Redesigning an antibody against a bacterial Dps protein

The target is DNA protection during starvation protein 2: MSKANTKEVLQDFGSLTDVRIGLSTETRAHSVRALNRLLAHTMAIRDAYKKAHWQVSGATFHQLHLLFDQHYNEQVAIMDTIAERVQTLGGVTFALAQDVVEESTISRNAPRGRETAAAQLSGLLDAHETILIEARPLARAAADNGDDGTNDLIISQVVRSNELHSWFIGEHLAAQTQAAR

The starting antibody Fv, with its heavy and light chains each numbered sequentially: VH: EVQLVESGGDLVKPGGSLKLSCAASGFTFSEADMSWVRQTPDKRLEWVATIRFVRNDTYYPDTVKGRFTISRDNAKNTLYLQMSSLKSEDTAMYYCTRDLEFNITPNDPGGYWGQGTSVTVSS VL: NIMMTQSPSSLAVSAGEKVTMNCKSSQSLYSSLDNQNDLAWYQQKPGQSPKLLIYWASFRASGVPDRFTGSGSGTDFTLTISSVQTEDLAVYYCHQYLPGSPQTFGGGTKLEIK

Backbone model:
Amino acid sequence: MSKANTKEVLQDFGSLTDVRIGLSTETRAHSVRALNRLLAHTMAIRDAYKKAHWQVSGATFHQLHLLFDQHYNEQVAIMDTIAERVQTLGGVTFALAQDVVEESTISRNAPRGRETAAAQLSGLLDAHETILIEARPLARAAADNGDDGTNDLIISQVVRSNELHSWFIGEHLAAQTQAAR
Amino acid sequence: EVQLVESGGDLVKPGGSLKLSCAASGFTFSEADMSWVRQTPDKRLEWVATIRFVRNDTYYPDTVKGRFTISRDNAKNTLYLQMSSLKSEDTAMYYCTRDLEFNITPNDPGGYWGQGTSVTVSS
Amino acid sequence: NIMMTQSPSSLAVSAGEKVTMNCKSSQSLYSSLDNQNDLAWYQQKPGQSPKLLIYWASFRASGVPDRFTGSGSGTDFTLTISSVQTEDLAVYYCHQYLPGSPQTFGGGTKLEIK
Repeated sequence: MSKANTKEVLQDFGSLTDVRIGLSTETRAHSVRALNRLLAHTMAIRDAYKKAHWQVSGATFHQLHLLFDQHYNEQVAIMDTIAERVQTLGGVTFALAQDVVEESTISRNAPRGRETAAAQLSGLLDAHETILIEARPLARAAADNGDDGTNDLIISQVVRSNELHSWFIGEHLAAQTQAAR
Repeated sequence: EVQLVESGGDLVKPGGSLKLSCAASGFTFSEADMSWVRQTPDKRLEWVATIRFVRNDTYYPDTVKGRFTISRDNAKNTLYLQMSSLKSEDTAMYYCTRDLEFNITPNDPGGYWGQGTSVTVSS
Repeated sequence: NIMMTQSPSSLAVSAGEKVTMNCKSSQSLYSSLDNQNDLAWYQQKPGQSPKLLIYWASFRASGVPDRFTGSGSGTDFTLTISSVQTEDLAVYYCHQYLPGSPQTFGGGTKLEIK
């Protein structure tokens, strides 16, 4: 309820609580912002995978139906990892669909209709690329600002997993091109 | 260490065209959102164009949309502004900026401006 | 467009005095994308380009003296210089950079040292 009394709110969205982990409030504010950005994108691509899983059709239906749901489940795990780091740093995670739509171009640019398998693959690859392009400088900034824990999380969980997903999606897109010949 | 050096400003007639360049160094240009901001003779600051590093998305205010095109060449670390159909109200000092939006940290917050290049549009 | 109004348009003070200048926006500058108020302050000394002082309304950029303090939220923001130095002679601009909106700047506050 957007009308909640402020006395019933333990922590306003956008604020940080004091946490005894040896990082300044300033460092933690920057890391929380970076993680919430990636969280929003991760929630968006997670939903895009489930939509693709439900709607896929064509000659590669069985393979893609299973692959999309596997990638969905892996994005759910990445989402939880990111969100728990935000809370560990004393921040408040994004949790509401309207916040994801406002934050992530992946969410805002997603088509509503049922697409061909090739269009689904291309759109998912674009979404992964968006995450990867944003994640790398965010990871570097975290390290430069003294938050090696956030740097490691972004590199090991967000970057590497999305790179692997991009590879699998890209190979299926290449197979579509070869089959058309 | 961050350096932004604009060039290409000139005196042009109304309706004319001009291309501005901005040479960037001291940061990873390919990972920075970049803008052009102009300062008119009355010292007002007006945002003119933005190009994001993510997929090179571009944004313009209505006052220049359709007339100005921002672009970048990551291999040359160079930002461009192609201006056409120039009007007298386009007269200003044009600054290349590295935006605050994506890489905000205490050590490298963005928000860097070049020295500017002067554009004068008159008969 | 989000209108940014700065006050006063100019002021003159003696070195060592405290200075307060204000910036008001026509709508809230709180961004759920940034979890912050997307308000920056820039200093432009004569003959120079603007230099960042404050971002996210209250975060001081690296190398900026601690006599510069940003505060405020929503639509009302303040830049305070606790003990003005002679080198602080400049025009100060506030800047909003909310995602999805055209960037806009205040008209500036000119600070002179008597």

All structures and effects here are computed, coming from comparisons of predicted interfaces rather than from measurements.

Problem: Heavy Thr105 rests on target Ala141, and heavy Pro106 on target Glu26, His30 and Asn145. Is a variant with heavy T105S and P106I likely to gain or lose affinity?

Solution: It is predicted to gain, and becomes the template for further replacements. Ser105 hydrogen bonds to target Asn145, while Ile106 keeps proline's contacts and adds a backbone hydrogen bond to the same asparagine. Unlike proline, isoleucine has a backbone NH to donate, which may help.

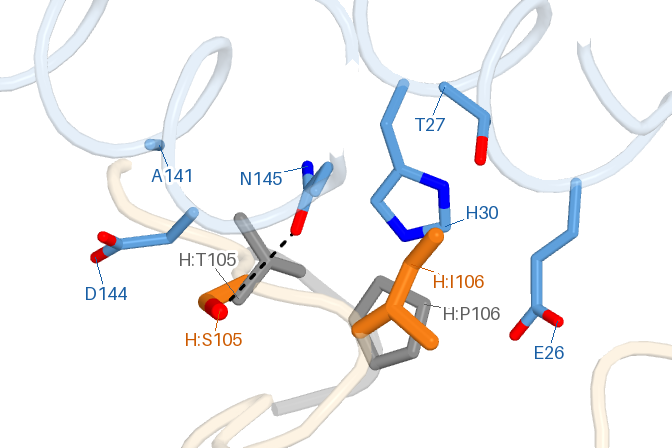
Heavy T105S and P106I near target His30 and Asn145, with old side chains gray, new ones orange and target residues blue. The close-ups each come from a single predicted structure, whose polar contacts are dashed; the text counts only contacts that most of the models share.

Problem: Light Leu33 touches target Arg37 and Glu103, light Asp34 pairs with target Arg33, and light Tyr55 hydrogen bonds to target His30. Could light L33Y, D34K and Y55F weaken the modelled interaction?

Solution: Yes, they likely do, so the template stays. Lys34 pairs with target Glu103 and Tyr33 reaches target Phe94, but the antibody shifts. Phe55, lacking the hydroxyl, leaves target His30, and two heavy-chain backbone bonds to target Arg33 vanish. These losses probably outweigh the gains.

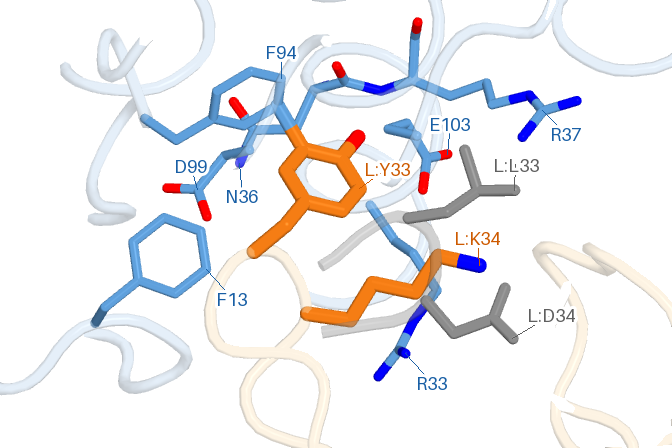
Light L33Y and D34K near target Arg33, Phe94 and Glu103, with the old binder overlaid on the new pose.

Problem: Heavy Ile104 touches target His30, light Ser32 meets target Glu103, and light Phe59 covers target Glu26, Ala29 and His30. Would you expect heavy I104L with light S32Y and F59I to stick better?

Solution: No, predicted binding is worse. Tyr32 finds target Phe13 and Phe94, but Leu104 only grazes the target and Ile59 has no lasting contact. Uncovering target His30 is a plausible cost.

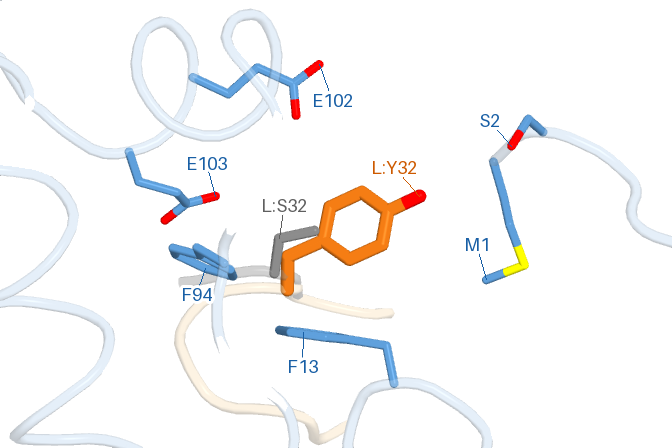
Light S32Y near target Phe13, Phe94 and Glu103.

Problem: The backbone of heavy Glu101 bonds to target Arg33, light Asp34 forms a salt bridge with that arginine, and light Asn35 touches target Gly14. Up, down or flat: predicted binding after heavy E101F with light D34G and N35Q?

Solution: Up, and this variant becomes the template. Gln35 lies against target Phe13, while Phe101 and Gly34 contribute little directly. Heavy Ile104 trades target His30 for Ala34, Leu138 and Ala141. That repacking may help, but with several polar bonds lost, the contacts do not fully explain the gain.

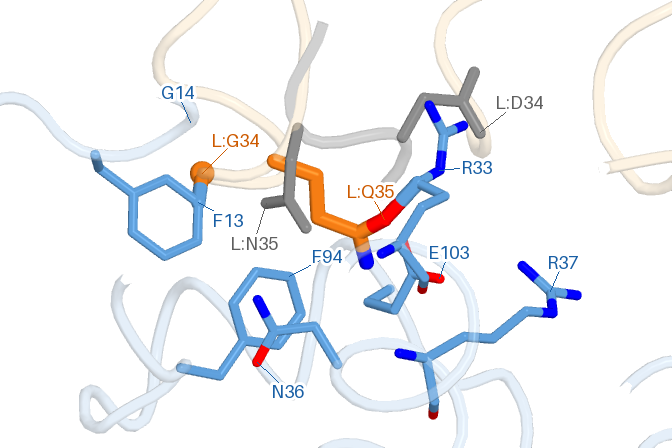
Light D34G and N35Q near target Phe13, Gly14 and Arg33.

Problem: Heavy Glu31 pairs with target Arg140 and touches Pro137, heavy Phe53 covers target Ile133 and Pro137, and light Pro99 brushes target Glu102 and Glu103. Do heavy E31D and F53I with light P99R leave predicted affinity intact?

Solution: It actually rises, and all three replacements enter the template. Asp31 keeps both contacts, Ile53 touches only target Ile133, and Arg99 stays peripheral. Its positive charge may suit the nearby glutamates, though no new contact accounts for the improvement.

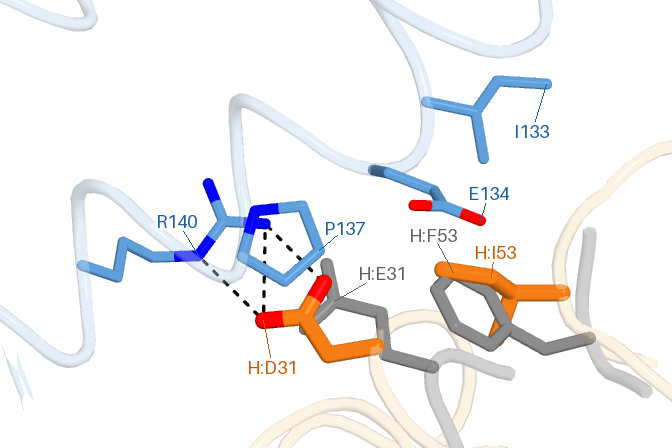
Heavy E31D and F53I beside target Ile133, Pro137 and Arg140.

Problem: Heavy Asp31 pairs with target Arg140, heavy Asn103 touches target Pro137, and light Asp38 pairs with target Arg33. Are heavy D31M and N103V with light D38H likely to gain or lose affinity?

Solution: A loss is predicted. Met31 still touches target Arg140 and Val103 adds target Leu138, but His38 hardly reaches target Arg33. Two salt bridges are gone, suggesting that these arginines prefer acidic partners.

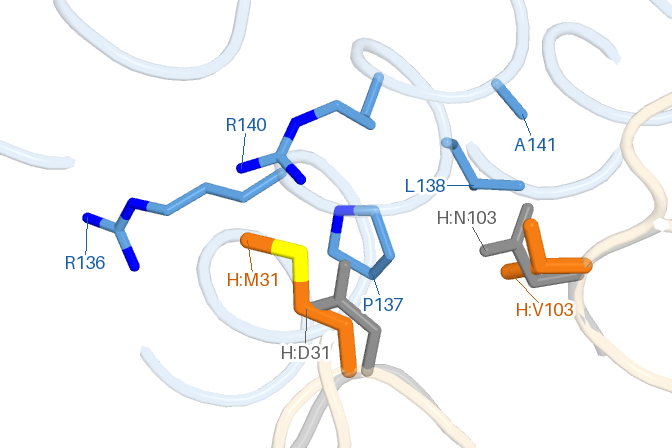
Heavy D31M and N103V near target Pro137, Leu138 and Arg140.

Problem: In the current template, heavy Ser105 hydrogen bonds to target Asn145, and light Trp56 lies against target His30 and Arg33. Could heavy S105K with light W56F weaken the modelled interaction?

Solution: Yes, and by a large margin. Lys105 swaps the hydrogen bond for a salt bridge to target Asp144, and Phe56 keeps both neighbors. An exposed salt bridge may be poor compensation for the lost bond and smaller ring, but the contacts hardly explain so big a drop.

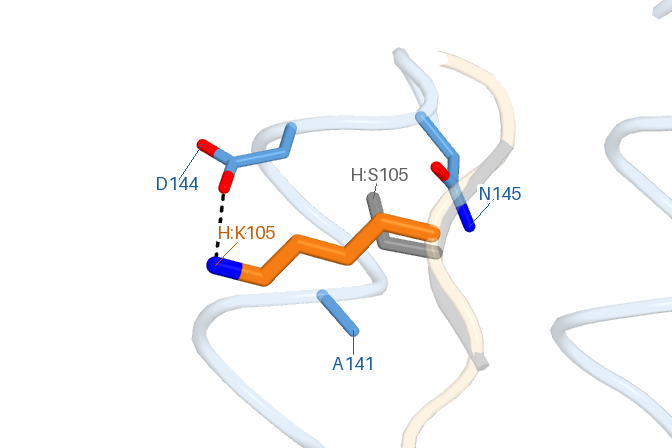
Heavy S105K near target Ala141, Asp144 and Asn145.

Problem: Heavy Arg52 pairs with target Glu134 while sitting close to the like charge of target Arg37. Heavy Asp57 and Pro109 make no consistent contact. Would you expect heavy R52E, D57E and P109G to improve binding?

Solution: No, the prediction worsens. None of the new residues holds onto the target. Losing the bridge to target Glu134 probably costs more than relieving the repulsion returns.

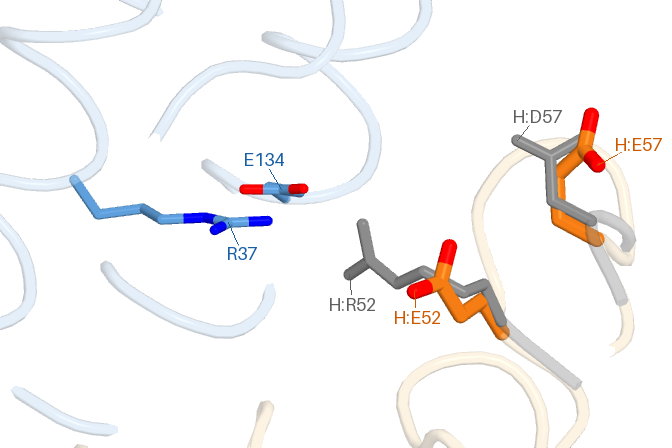
Heavy R52E and D57E, shown with target Arg37 and Glu134.

Problem: Heavy Arg55 pairs with target Glu129 and hydrogen bonds to target Thr130 and the Asp126 backbone. Light Asp38 pairs with target Arg33, and light Phe59 covers target Glu26, Ala29 and His30. Up, down or flat: predicted binding after heavy R55Q with light D38I and F59L?

Solution: Sharply down. Gln55 disengages, Ile38 only skims target Arg33, and Leu59 keeps just target Glu26. Three attachment points erode together, which likely explains the size of the fall.

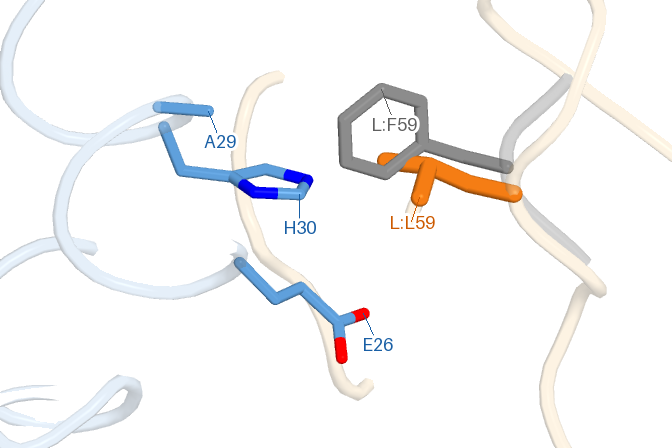
Light F59L beside target Glu26, Ala29 and His30.

Problem: Heavy Phe102 sits against target Glu134, Pro137 and Leu138, and heavy Asn103 against target Pro137. Light Tyr30 lies on target Phe13 and Gly14, hydrogen bonding to their backbone. Do heavy F102H and N103I with light Y30L leave predicted affinity intact?

Solution: No, it drops. His102 makes only glancing contact, Ile103 and Leu30 lose theirs, and heavy Arg52 parts from target Glu134. Histidine is probably too small and polar for this patch, and leucine cannot supply tyrosine's hydroxyl.

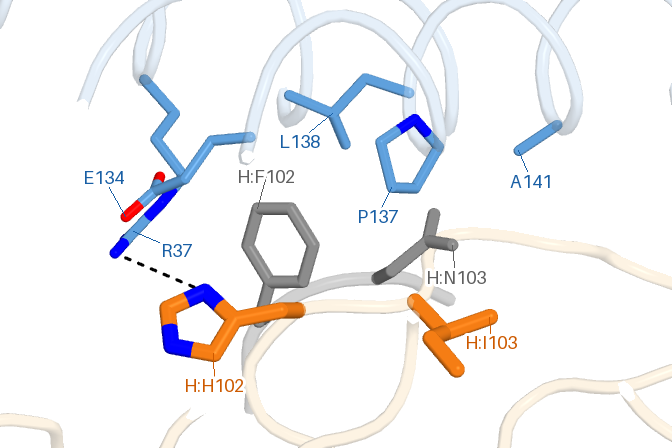
Heavy F102H and N103I near target Glu134, Pro137 and Leu138.

Problem: In the template, heavy Ile104 and light Tyr55 both touch target His30, the tyrosine with a hydrogen bond, while light Gly34 brushes target Arg33. Are heavy I104L with light G34L and Y55H likely to gain or lose affinity?

Solution: The predicted loss is large. Leu104 moves to target Ala34, Leu138 and Asn145, and Leu34 meets target Asn36, Arg37 and Glu103. However, His55 scarcely reaches target His30. As with Y55F, losing that hydrogen bond may matter more than the added contacts.

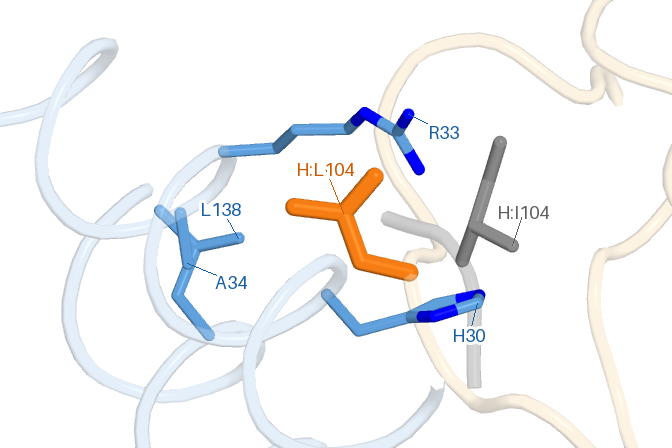
Heavy I104L near target His30, Ala34 and Leu138.

Problem: Heavy Val54 fits against target Thr130, Ile133 and Glu134. Heavy Phe102 covers target Glu134, Pro137 and Leu138, and light Tyr30 grips target Phe13 and Gly14. Could heavy V54I and F102M with light Y30I weaken the modelled interaction?

Solution: Yes, they likely weaken it. Ile54 loses target Glu134, Met102 keeps only that residue, and Ile30 detaches. Again, the original aromatic side chains seem hard to replace.

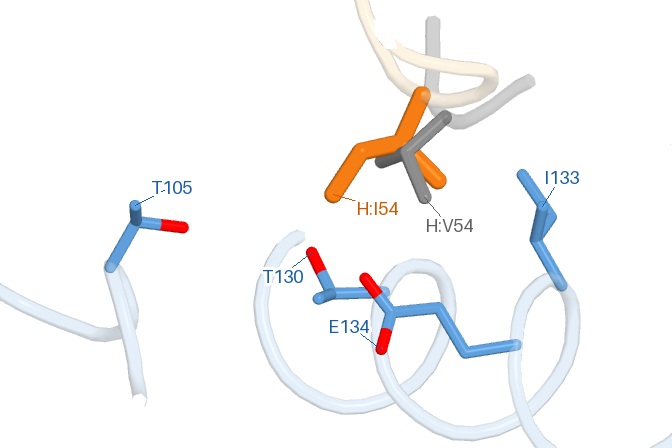
Heavy V54I near target Thr130, Ile133 and Glu134.

Problem: Heavy Arg52 pairs with target Glu134, and light Phe59 covers target Glu26, Ala29 and His30. Would you expect heavy R52L with light F59R to stick better?

Solution: No, predicted binding is much worse. Leu52 loses contact, and Arg59 merely skims the helix without pairing with target Glu26. A flat ring probably fits there better than a flexible, charged chain.

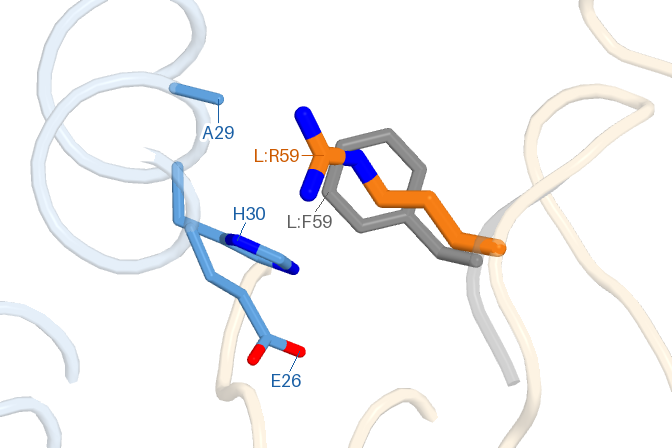
Light F59R beside target Glu26, Ala29 and His30.

Problem: Heavy Arg55 engages target Asp126, Glu129 and Thr130, while light Leu33 touches target Asn36, Arg37, Phe94 and Glu103. Up, down or flat: predicted binding after heavy R55M with light L33F?

Solution: Far down. Phe33 loses target Arg37 but adds Ala40, Ala95 and Asp99, whereas Met55 holds nothing. Like glutamine, methionine lacks the charge that probably anchors this position.

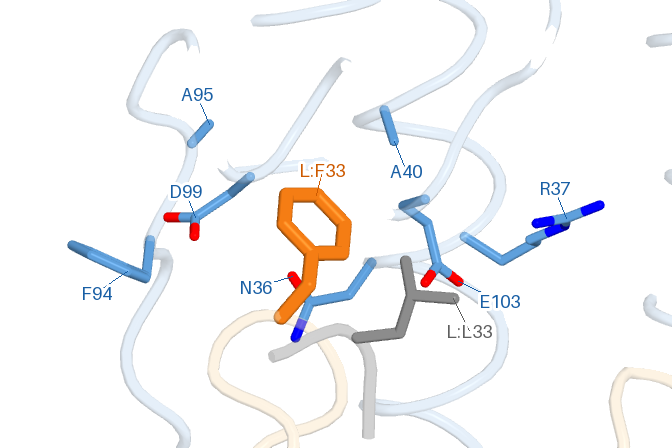
Light L33F near target Arg37, Ala40, Phe94 and Asp99.

The best design is the fifth variant, carrying heavy E31D, F53I, E101F, T105S and P106I with light D34G, N35Q and P99R. Its interface is confidently modelled, and it is predicted to bind far better than the start.

Its sequence is: VH: EVQLVESGGDLVKPGGSLKLSCAASGFTFSDADMSWVRQTPDKRLEWVATIRIVRNDTYYPDTVKGRFTISRDNAKNTLYLQMSSLKSEDTAMYYCTRDLFFNISINDPGGYWGQGTSVTVSS VL: NIMMTQSPSSLAVSAGEKVTMNCKSSQSLYSSLGQQNDLAWYQQKPGQSPKLLIYWASFRASGVPDRFTGSGSGTDFTLTISSVQTEDLAVYYCHQYLRGSPQTFGGGTKLEIK

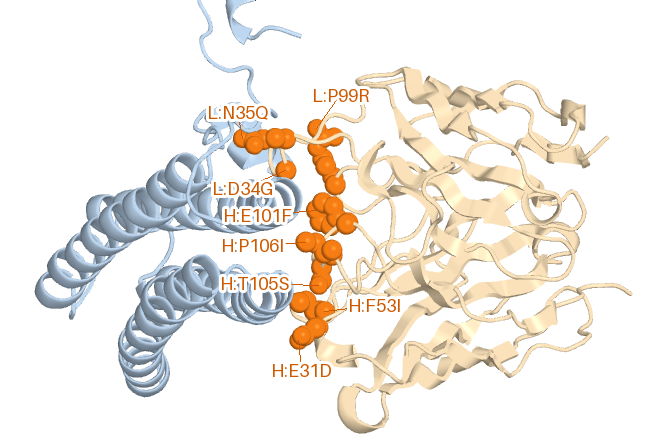
The final complex, with the target pale blue, the binder pale orange and side chains that differ from the start as orange spheres.

Because replacements always came in groups, the role of each position is inferred. The predictions favor complementary charges: arginines at heavy 52 and 55 for target Glu134 and Glu129, and acids at heavy 31 and light 38 for target Arg140 and Arg33. They favor light Tyr55, Trp56 and Phe59 around target His30, light Tyr30 on target Phe13 and Gly14, and heavy Phe102 on target Pro137 and Leu138. Compact hydrophobic residues at heavy 53 and 54 suit target Ile133, while heavy Ser105 and Ile106 supply hydrogen bonds to target Asn145.

The predictions argue against removing those charges, replacing those aromatics, swapping heavy Ile104 for leucine, or adding bulk at light 32 to 34 while giving up established contacts elsewhere.